# Side-chain replacements in a minibinder for a Janibacter RNA methyltransferase

This site on an RNA methyltransferase from Janibacter poses a mixed chemical problem. Several methionines, a phenylalanine, a leucine and a tryptophan lie across strands and loops, with arginines and a lysine among them. A binder has to cover a greasy, flexible surface while accommodating charged groups that are costly to take out of water.

The target sequence, which may be one domain of the enzyme: MAYDEVLARRIRQLLADQPGTTERAMFGGLGFMVEGHLAVAAGSRGALMVRADETDGAHPLLAPMQMRGRTMSGWYETAAGAEIADDVLAELVEMALRRVATLPPKG

The starting minibinder, 73 residues long: QSADEIVKSMASYKDMNRLMKAFAKAFDLLVKENGGDAEKAARLALKKVKEFIPHMPTKPMEAAAKELVKEAQ

In silico complex, binder last:
């Protein structure tokens, strides 16, 4: 099992009215693409990956993703096992939508 | 173990941390194989991901590769 199916369903519901949404397997998880850009992904055990600008990335539940101790700018994650309330999850998905809206659409 | 074999194994990983560690290992081998050229190693590593795991969105992997190149410089 690669990703938290309950979390994925919750994200899918939040994106139900978002045009241009598709899903892609990734990183042992399920990525949600909006207008061709990866916005959020459901990982294992409730972990969430969020694409966001730096201001939104300061959110208390997010930590910057890292490669060998170096920050991967624009990419954030929640801790595995964290319980994410419905209103908080909606807030995090909206951050990703704001970030993706600043990007040129992918063909 | 070759860089090809490492990248192919990434398709079976279920955990982001394990996947990122394997990518970094493949990068390190490619740096060695290409005379220390970290930028070329990053391009080759990303090309292998696209070849062996074509369904995977690559932007997070591109961000990871960028940081690996900075570390090597």
């Amino acid at each position: 099992m690669a990703y938290d199916e309950v979390l994925a369903r919750r994200i899918r519901q939040l994106l139900a009215d978002q045009p241009g949404t598709t899903e892609r397997a990734m990183f042992g998880g399920l990525g949600f693409m909006v207008e061709g850009h990866l916005a959020v992904a459901a990982g294992s055990r409730g972990a969430l990956m969020v694409r966001a600008d730096e201001t939104d990335g300061a959110h208390p539940l997010l930590a910057p993703m890292q490669m060998r101790g170096r920050t991967m700018s624009g990419w954030y994650e929640t801790a595995a096992g964290a319980e994410i309330a419905d209103d908080v999850l909606a807030e995090l998905v909206e951050m990703a939508l704001r970030r993706v809206a600043t990007l040129p659409p992918k063909g | 173990q070759s860089a090809d074999e490492i990248v192919k194994s990434m398709a079976s990983y279920k955990d982001m941390n394990r996947l990122m560690k394997a990518f970094a290992k493949a990068f390190d081998l490619l740096v060695k194989e290409n005379g220390g050229d970290a930028e070329k190693a990053a391009r080759l590593a990303l090309k292998k991901v696209k070849e062996f795991i074509p369904h995977m969105p690559t932007k997070p992997m591109e961000a990871a590769a960028k940081e690996l190149v900075k570390e090597a410089q």

All structures here are modeled, and every statement about binding is a prediction from those models rather than a measurement. Each step makes one replacement in the reference, meaning the best design so far. Target residues are identified as such, and all others belong to the binder.

1. A24S, in helix 2, sharply decreases predicted affinity. A24 only grazes target M67 and R68, yet with serine there the model finds no reliable binding position. Such light contacts do not explain so large a loss. Serine may weaken the helix or place a hydroxyl where it lacks a partner. The starting design remains the reference.

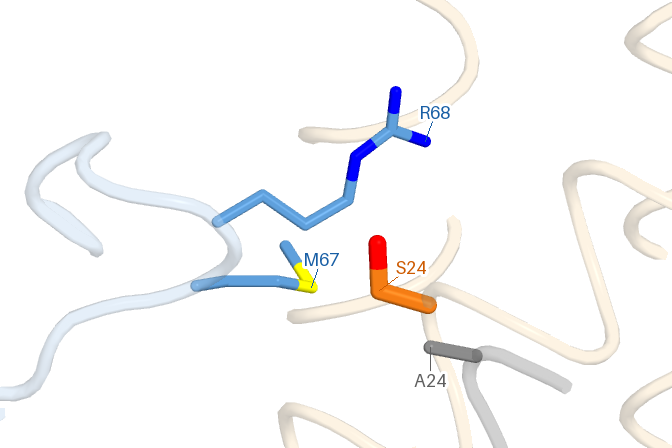
A24S beside target M67 and R68, with the old side chain in gray, the new one in orange and target residues in blue. In every panel, a dashed line is a polar contact in that particular model; some don't hold up in repeat predictions, and the text doesn't count them.

2. With M56V, in the loop before helix 4, predicted affinity increases. The methionine rests against target F27 alone, whereas valine lies against both target M26 and F27. Covering the two neighboring hydrophobic side chains is a plausible source of the gain. V56 is carried forward.

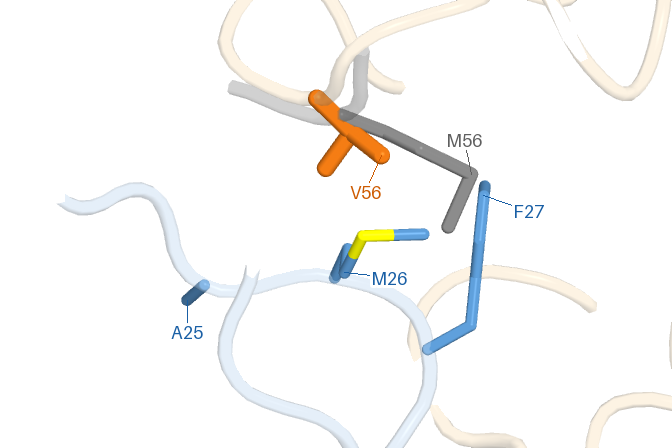
M56V with target A25, M26 and F27.

3. D28A, in helix 2, is expected to hurt binding badly. D28 forms a salt bridge with target R68, which alanine cannot do, and the variant cannot be placed on the target with confidence. The charge pair probably helps fix helix 2 against this target loop. D28 stays.

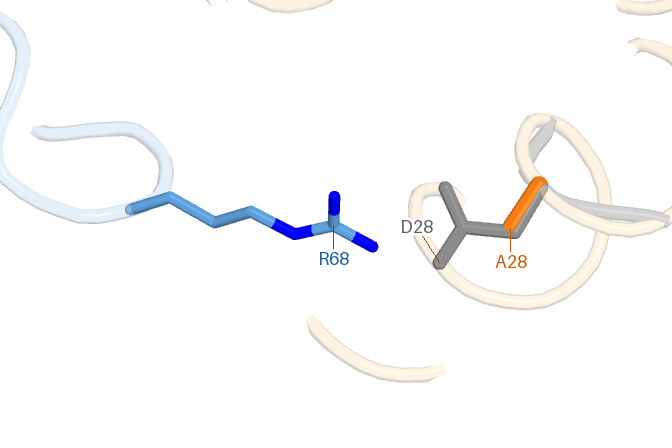
D28A near target R68, with the variant laid onto the reference's pose.

4. V56I leaves predicted binding essentially unchanged. Isoleucine meets target M26 and F27 just as valine does. The loop appears to have room for the extra carbon but gains no new partner from it, and the reference keeps valine.

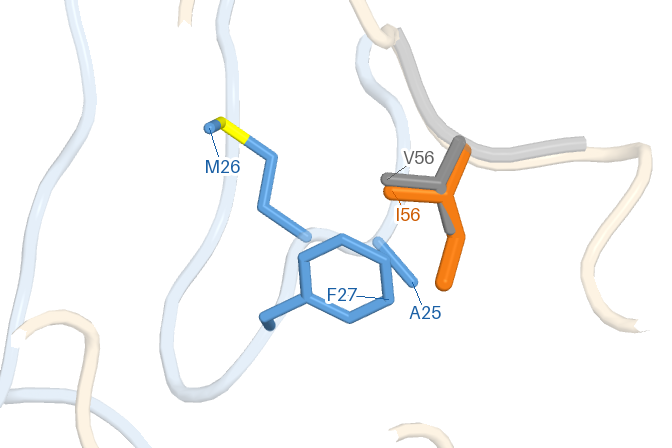
V56I with target A25, M26 and F27.

5. Predicted affinity is much higher with K59D, at the start of helix 4. The lysine leans on target W75 and, in the starting model, sits near the like charge of target K106. Aspartate keeps the tryptophan contact and forms salt bridges with target R51 and K106. It also touches target L38 and hydrogen-bonds to that residue's backbone, while farther along the helix E67 gains a backbone hydrogen bond with target R70. The likely explanation is that a short, acidic side chain turns repulsion into attraction and fits the available hydrogen-bond donors. D59 joins the reference.

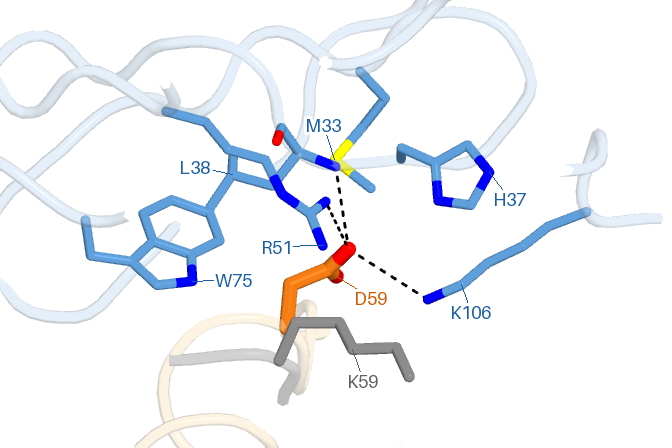
K59D among target M33, H37, L38, R51, W75 and K106.

6. Next door in helix 4, P60D is predicted to impair binding severely. Proline nestles against target L38 and W75, and the aspartate variant yields no trustworthy model of the complex. A carboxylate here would presumably have to shed water against a nonpolar surface with little compensation. P60 is retained.

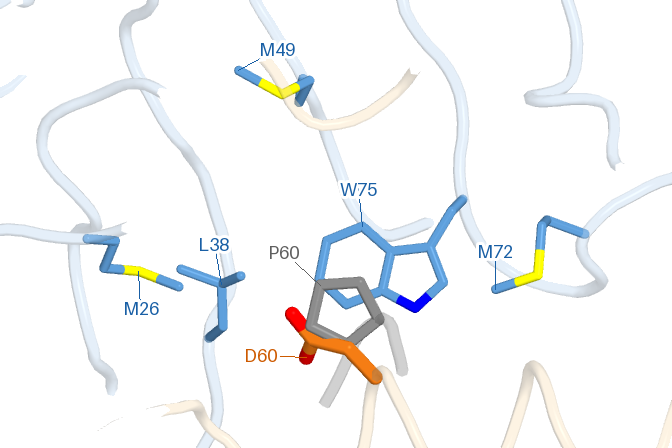
P60D with target M26, L38, M49, M72 and W75.

7. E67K, in helix 4, greatly reduces predicted binding. Glutamate touches target M67, R70 and T71, making both a salt bridge and a backbone hydrogen bond with the arginine. Lysine keeps only the packing against target M67 and R70. The surroundings also shift: A63 and A64 lose target M72, and M20 loses target M67. New contacts from L68 to target R68 and from E71 to target R70, the latter including a salt bridge, do not compensate. A positive charge facing this arginine-bearing loop may push the helix out of its seat. The reference keeps E67.

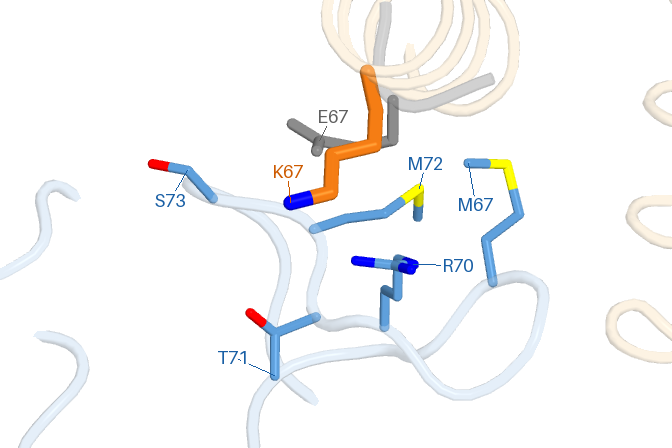
E67K with target M67, R70, T71, M72 and S73.

8. Predicted affinity holds about level with H55N, in the loop before helix 4. Histidine just brushes target R24 and A25, and asparagine brushes only the arginine. Neither side chain seems to contribute much, and H55 stays.

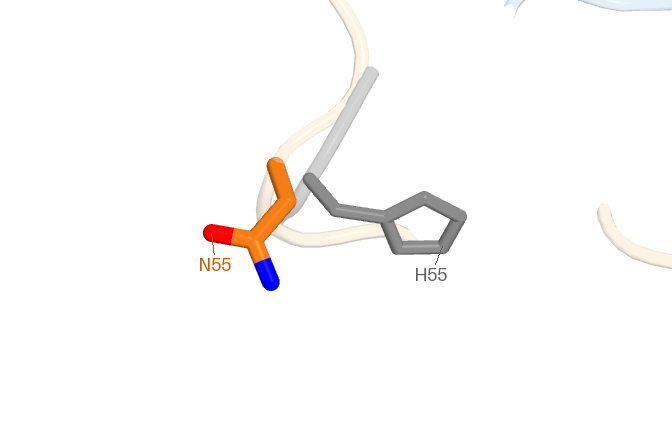
H55N, with no target residue close enough to be drawn.

9. E67A makes no appreciable difference to predicted binding. Alanine still touches target M67 and R70, but gives up the salt bridge, the backbone hydrogen bond and the contact with target T71. Those interactions therefore appear to be worth little overall, which suggests that the damage in step 7 comes from introducing lysine rather than removing glutamate. The reference is unchanged.

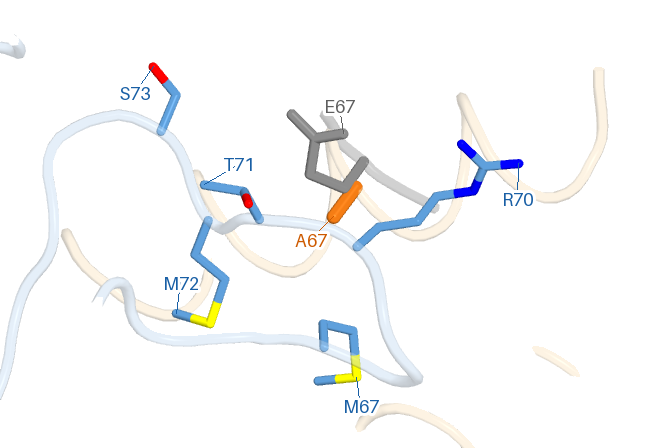
E67A with target M67, R70, T71, M72 and S73.

10. With A63M, in helix 4, predicted affinity is far lower. Alanine sits against target M72, and methionine extends to target S73 and W75 as well. Elsewhere, A24 gains target R68 and E67 loses target T71. The contacts alone do not account for the drop, but a long side chain may fit only with strain where the helix runs close to the target. A63 is kept.

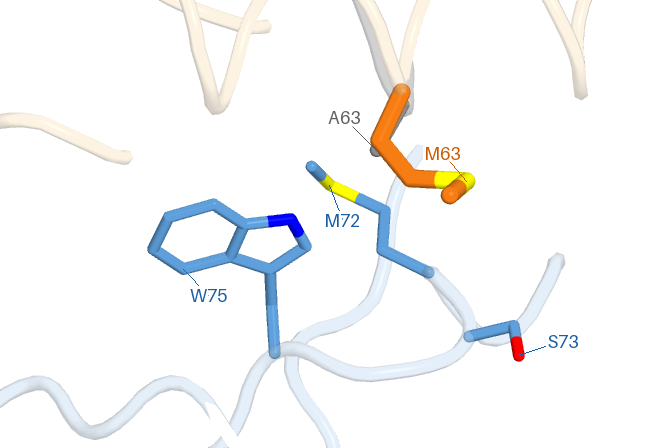
A63M with target M72, S73 and W75.

11. M16V, in helix 2, leaves predicted affinity about where it is. Methionine lies at the fringe of target M26, F27 and M65. Valine makes firmer contact with target F27, while M20 loses target M72. The gain and loss may offset one another, and M16 remains.

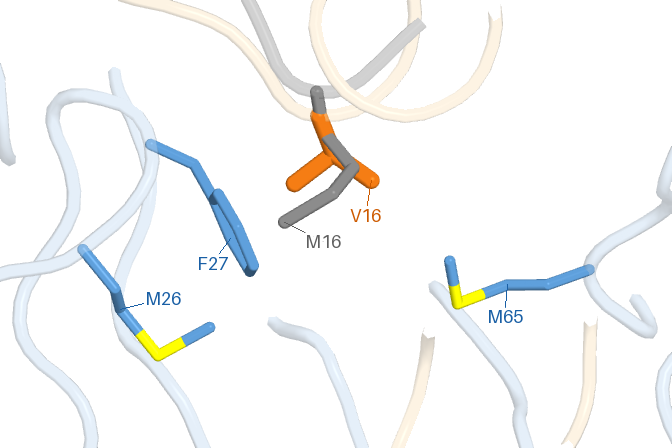
M16V with target M26, F27 and M65.

12. Predicted affinity decreases steeply with A64V, in helix 4. Both side chains touch target M67 and M72, but valine costs the neighbors their contacts: P60 loses target W75, A63 loses target M72, and E67 no longer packs against target R70. E62 does gain a salt bridge with target K106, and E71 a contact with target R70. The branched side chain probably wedges the helix away from its close fit, and valine is also a poorer helix former. A64 stays.

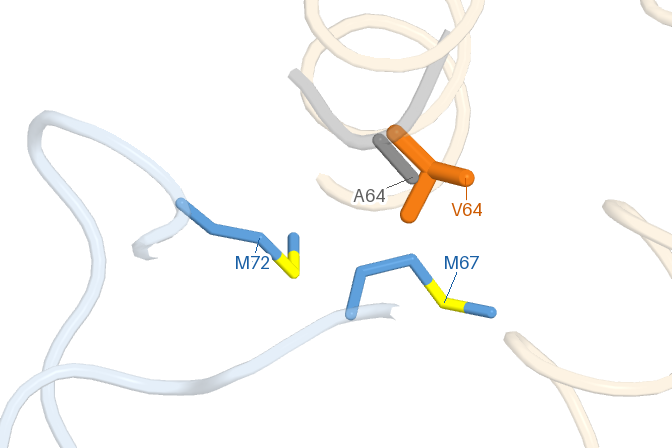
A64V with target M67 and M72.

13. After P60H, predicted binding is about the same. Histidine preserves proline's contacts with target L38 and W75 and also reaches target M26 and M49, without a net benefit. Since a larger, largely neutral ring is tolerated, aspartate's charge looks a likelier problem in step 6 than the absence of proline. The reference keeps P60.

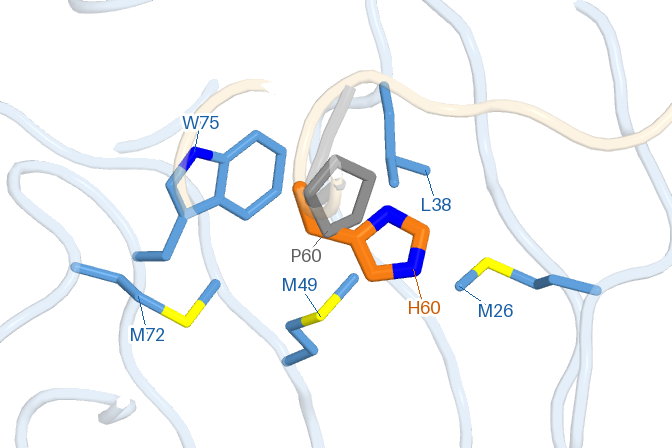
P60H with target M26, L38, M49, M72 and W75.

14. K70E, near the end of helix 4, is expected neither to help nor to hurt. The binder's lysine lies against target R70, and glutamate forms a salt bridge with it. E71 also comes into contact with that arginine, while M20 loses target M72. An ion pair at the helix end may be too exposed to water to add much. K70 is retained.

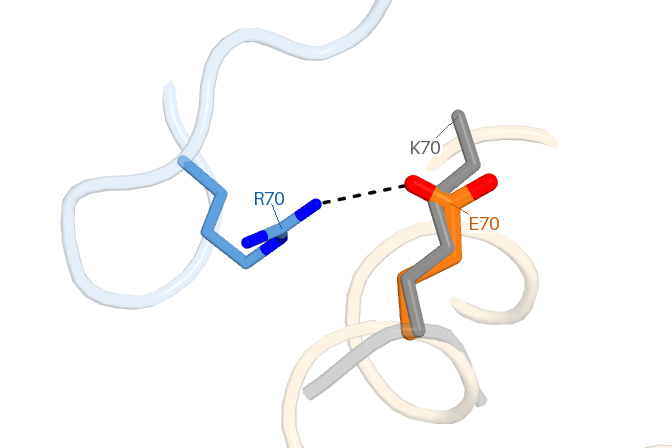
Binder replacement K70E beside target R70.

15. Predicted binding is improved by L19G, in helix 2. Leucine presses against target F27, which glycine hardly reaches. In exchange, M10 in helix 1 meets that ring, D15 forms a backbone-to-backbone hydrogen bond with target F27, and M16 settles against target M26. Removing the side chain seems to let this target loop approach more closely, enough to outweigh glycine's usual cost in a helix. G19 is carried forward.

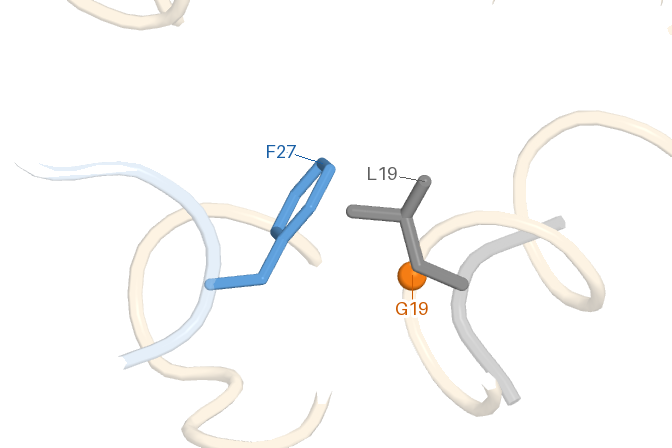
L19G beside target F27.

16. V56M, which restores the starting residue, leaves predicted affinity roughly unchanged. With D59 and G19 present, methionine reaches both target M26 and F27, as valine does. M16 trades target M26 for target M49, I53 loses target F27, K14 gains target A2, and A24 gains target M67. Read alongside steps 2 and 4, this suggests that covering both target side chains matters more than which hydrophobic residue does it. V56 stays.

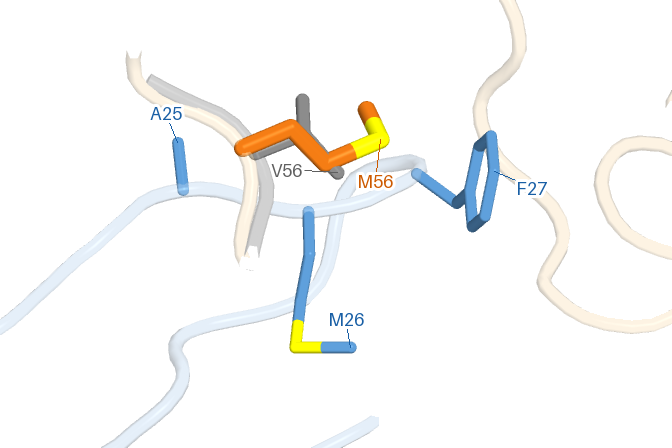
V56M with target A25, M26 and F27.

17. E62Q, in helix 4, has little effect on predicted binding. Glutamate is only marginally in touch with target K106, and glutamine has no consistent partner on the target. This charge appears dispensable, and the reference is unchanged.

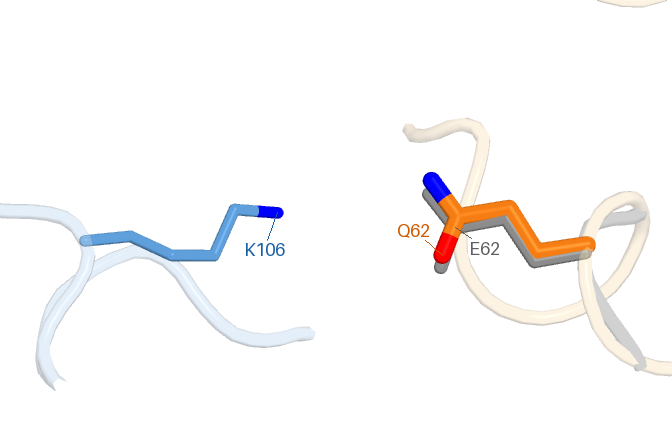
E62Q near target K106.

18. With K70R, predicted affinity is neither clearly higher nor lower. The lysine lies against target R70, whereas the binder's new arginine only skims it. Together with step 14, this points to a position that is indifferent to the sign of its charge. K70 remains.

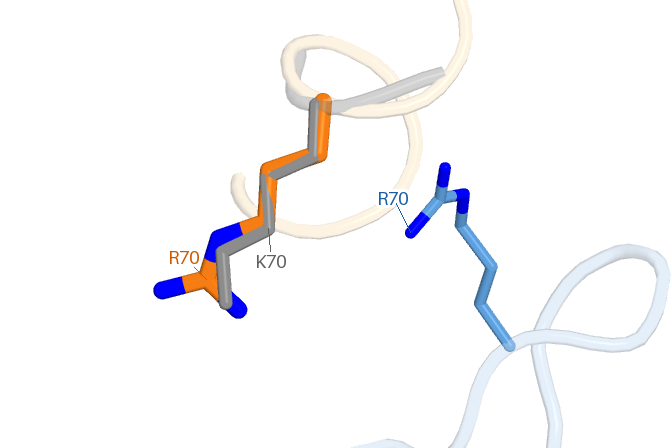
Binder replacement K70R beside target R70.

The best design overall is the reference from step 15, which carries L19G, M56V and K59D. Its predicted affinity is much higher than that of the start, and its interface is modeled with confidence.

Its sequence: QSADEIVKSMASYKDMNRGMKAFAKAFDLLVKENGGDAEKAARLALKKVKEFIPHVPTDPMEAAAKELVKEAQ

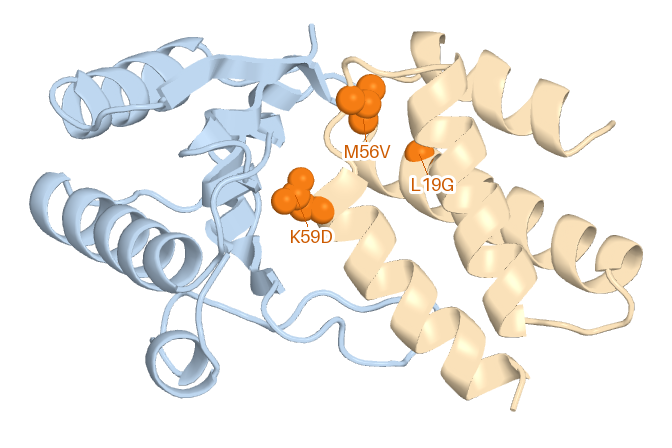
The whole final complex, with the target in pale blue, the binder in pale orange and the side chains that differ from the start as orange spheres.

The predictions favor a close hydrophobic fit supported by well-placed acids. Aspartate at binder position 59 brings the largest predicted gain, pairing with target R51 and K106 and hydrogen-bonding to the backbone of target L38. D28, opposite target R68, is also worth preserving. Salt bridges to target R70 seem to count for less: position 67 accepts alanine, and position 70 takes either charge. The peripheral positions 55 and 62 tolerate the neutral amides tried there.

Around target M26 and F27, the models favor a hydrophobic residue at position 56 that reaches both, together with glycine at 19, which appears to make room for M10, D15 and M16 to engage. Along helix 4, they favor proline or histidine at 60 against target L38 and W75, and alanines at 63 and 64 against target M72. The replacements to avoid, each predicted to impair binding greatly, are methionine at 63, valine at 64, aspartate at 60, lysine at 67, serine at 24 and alanine at 28.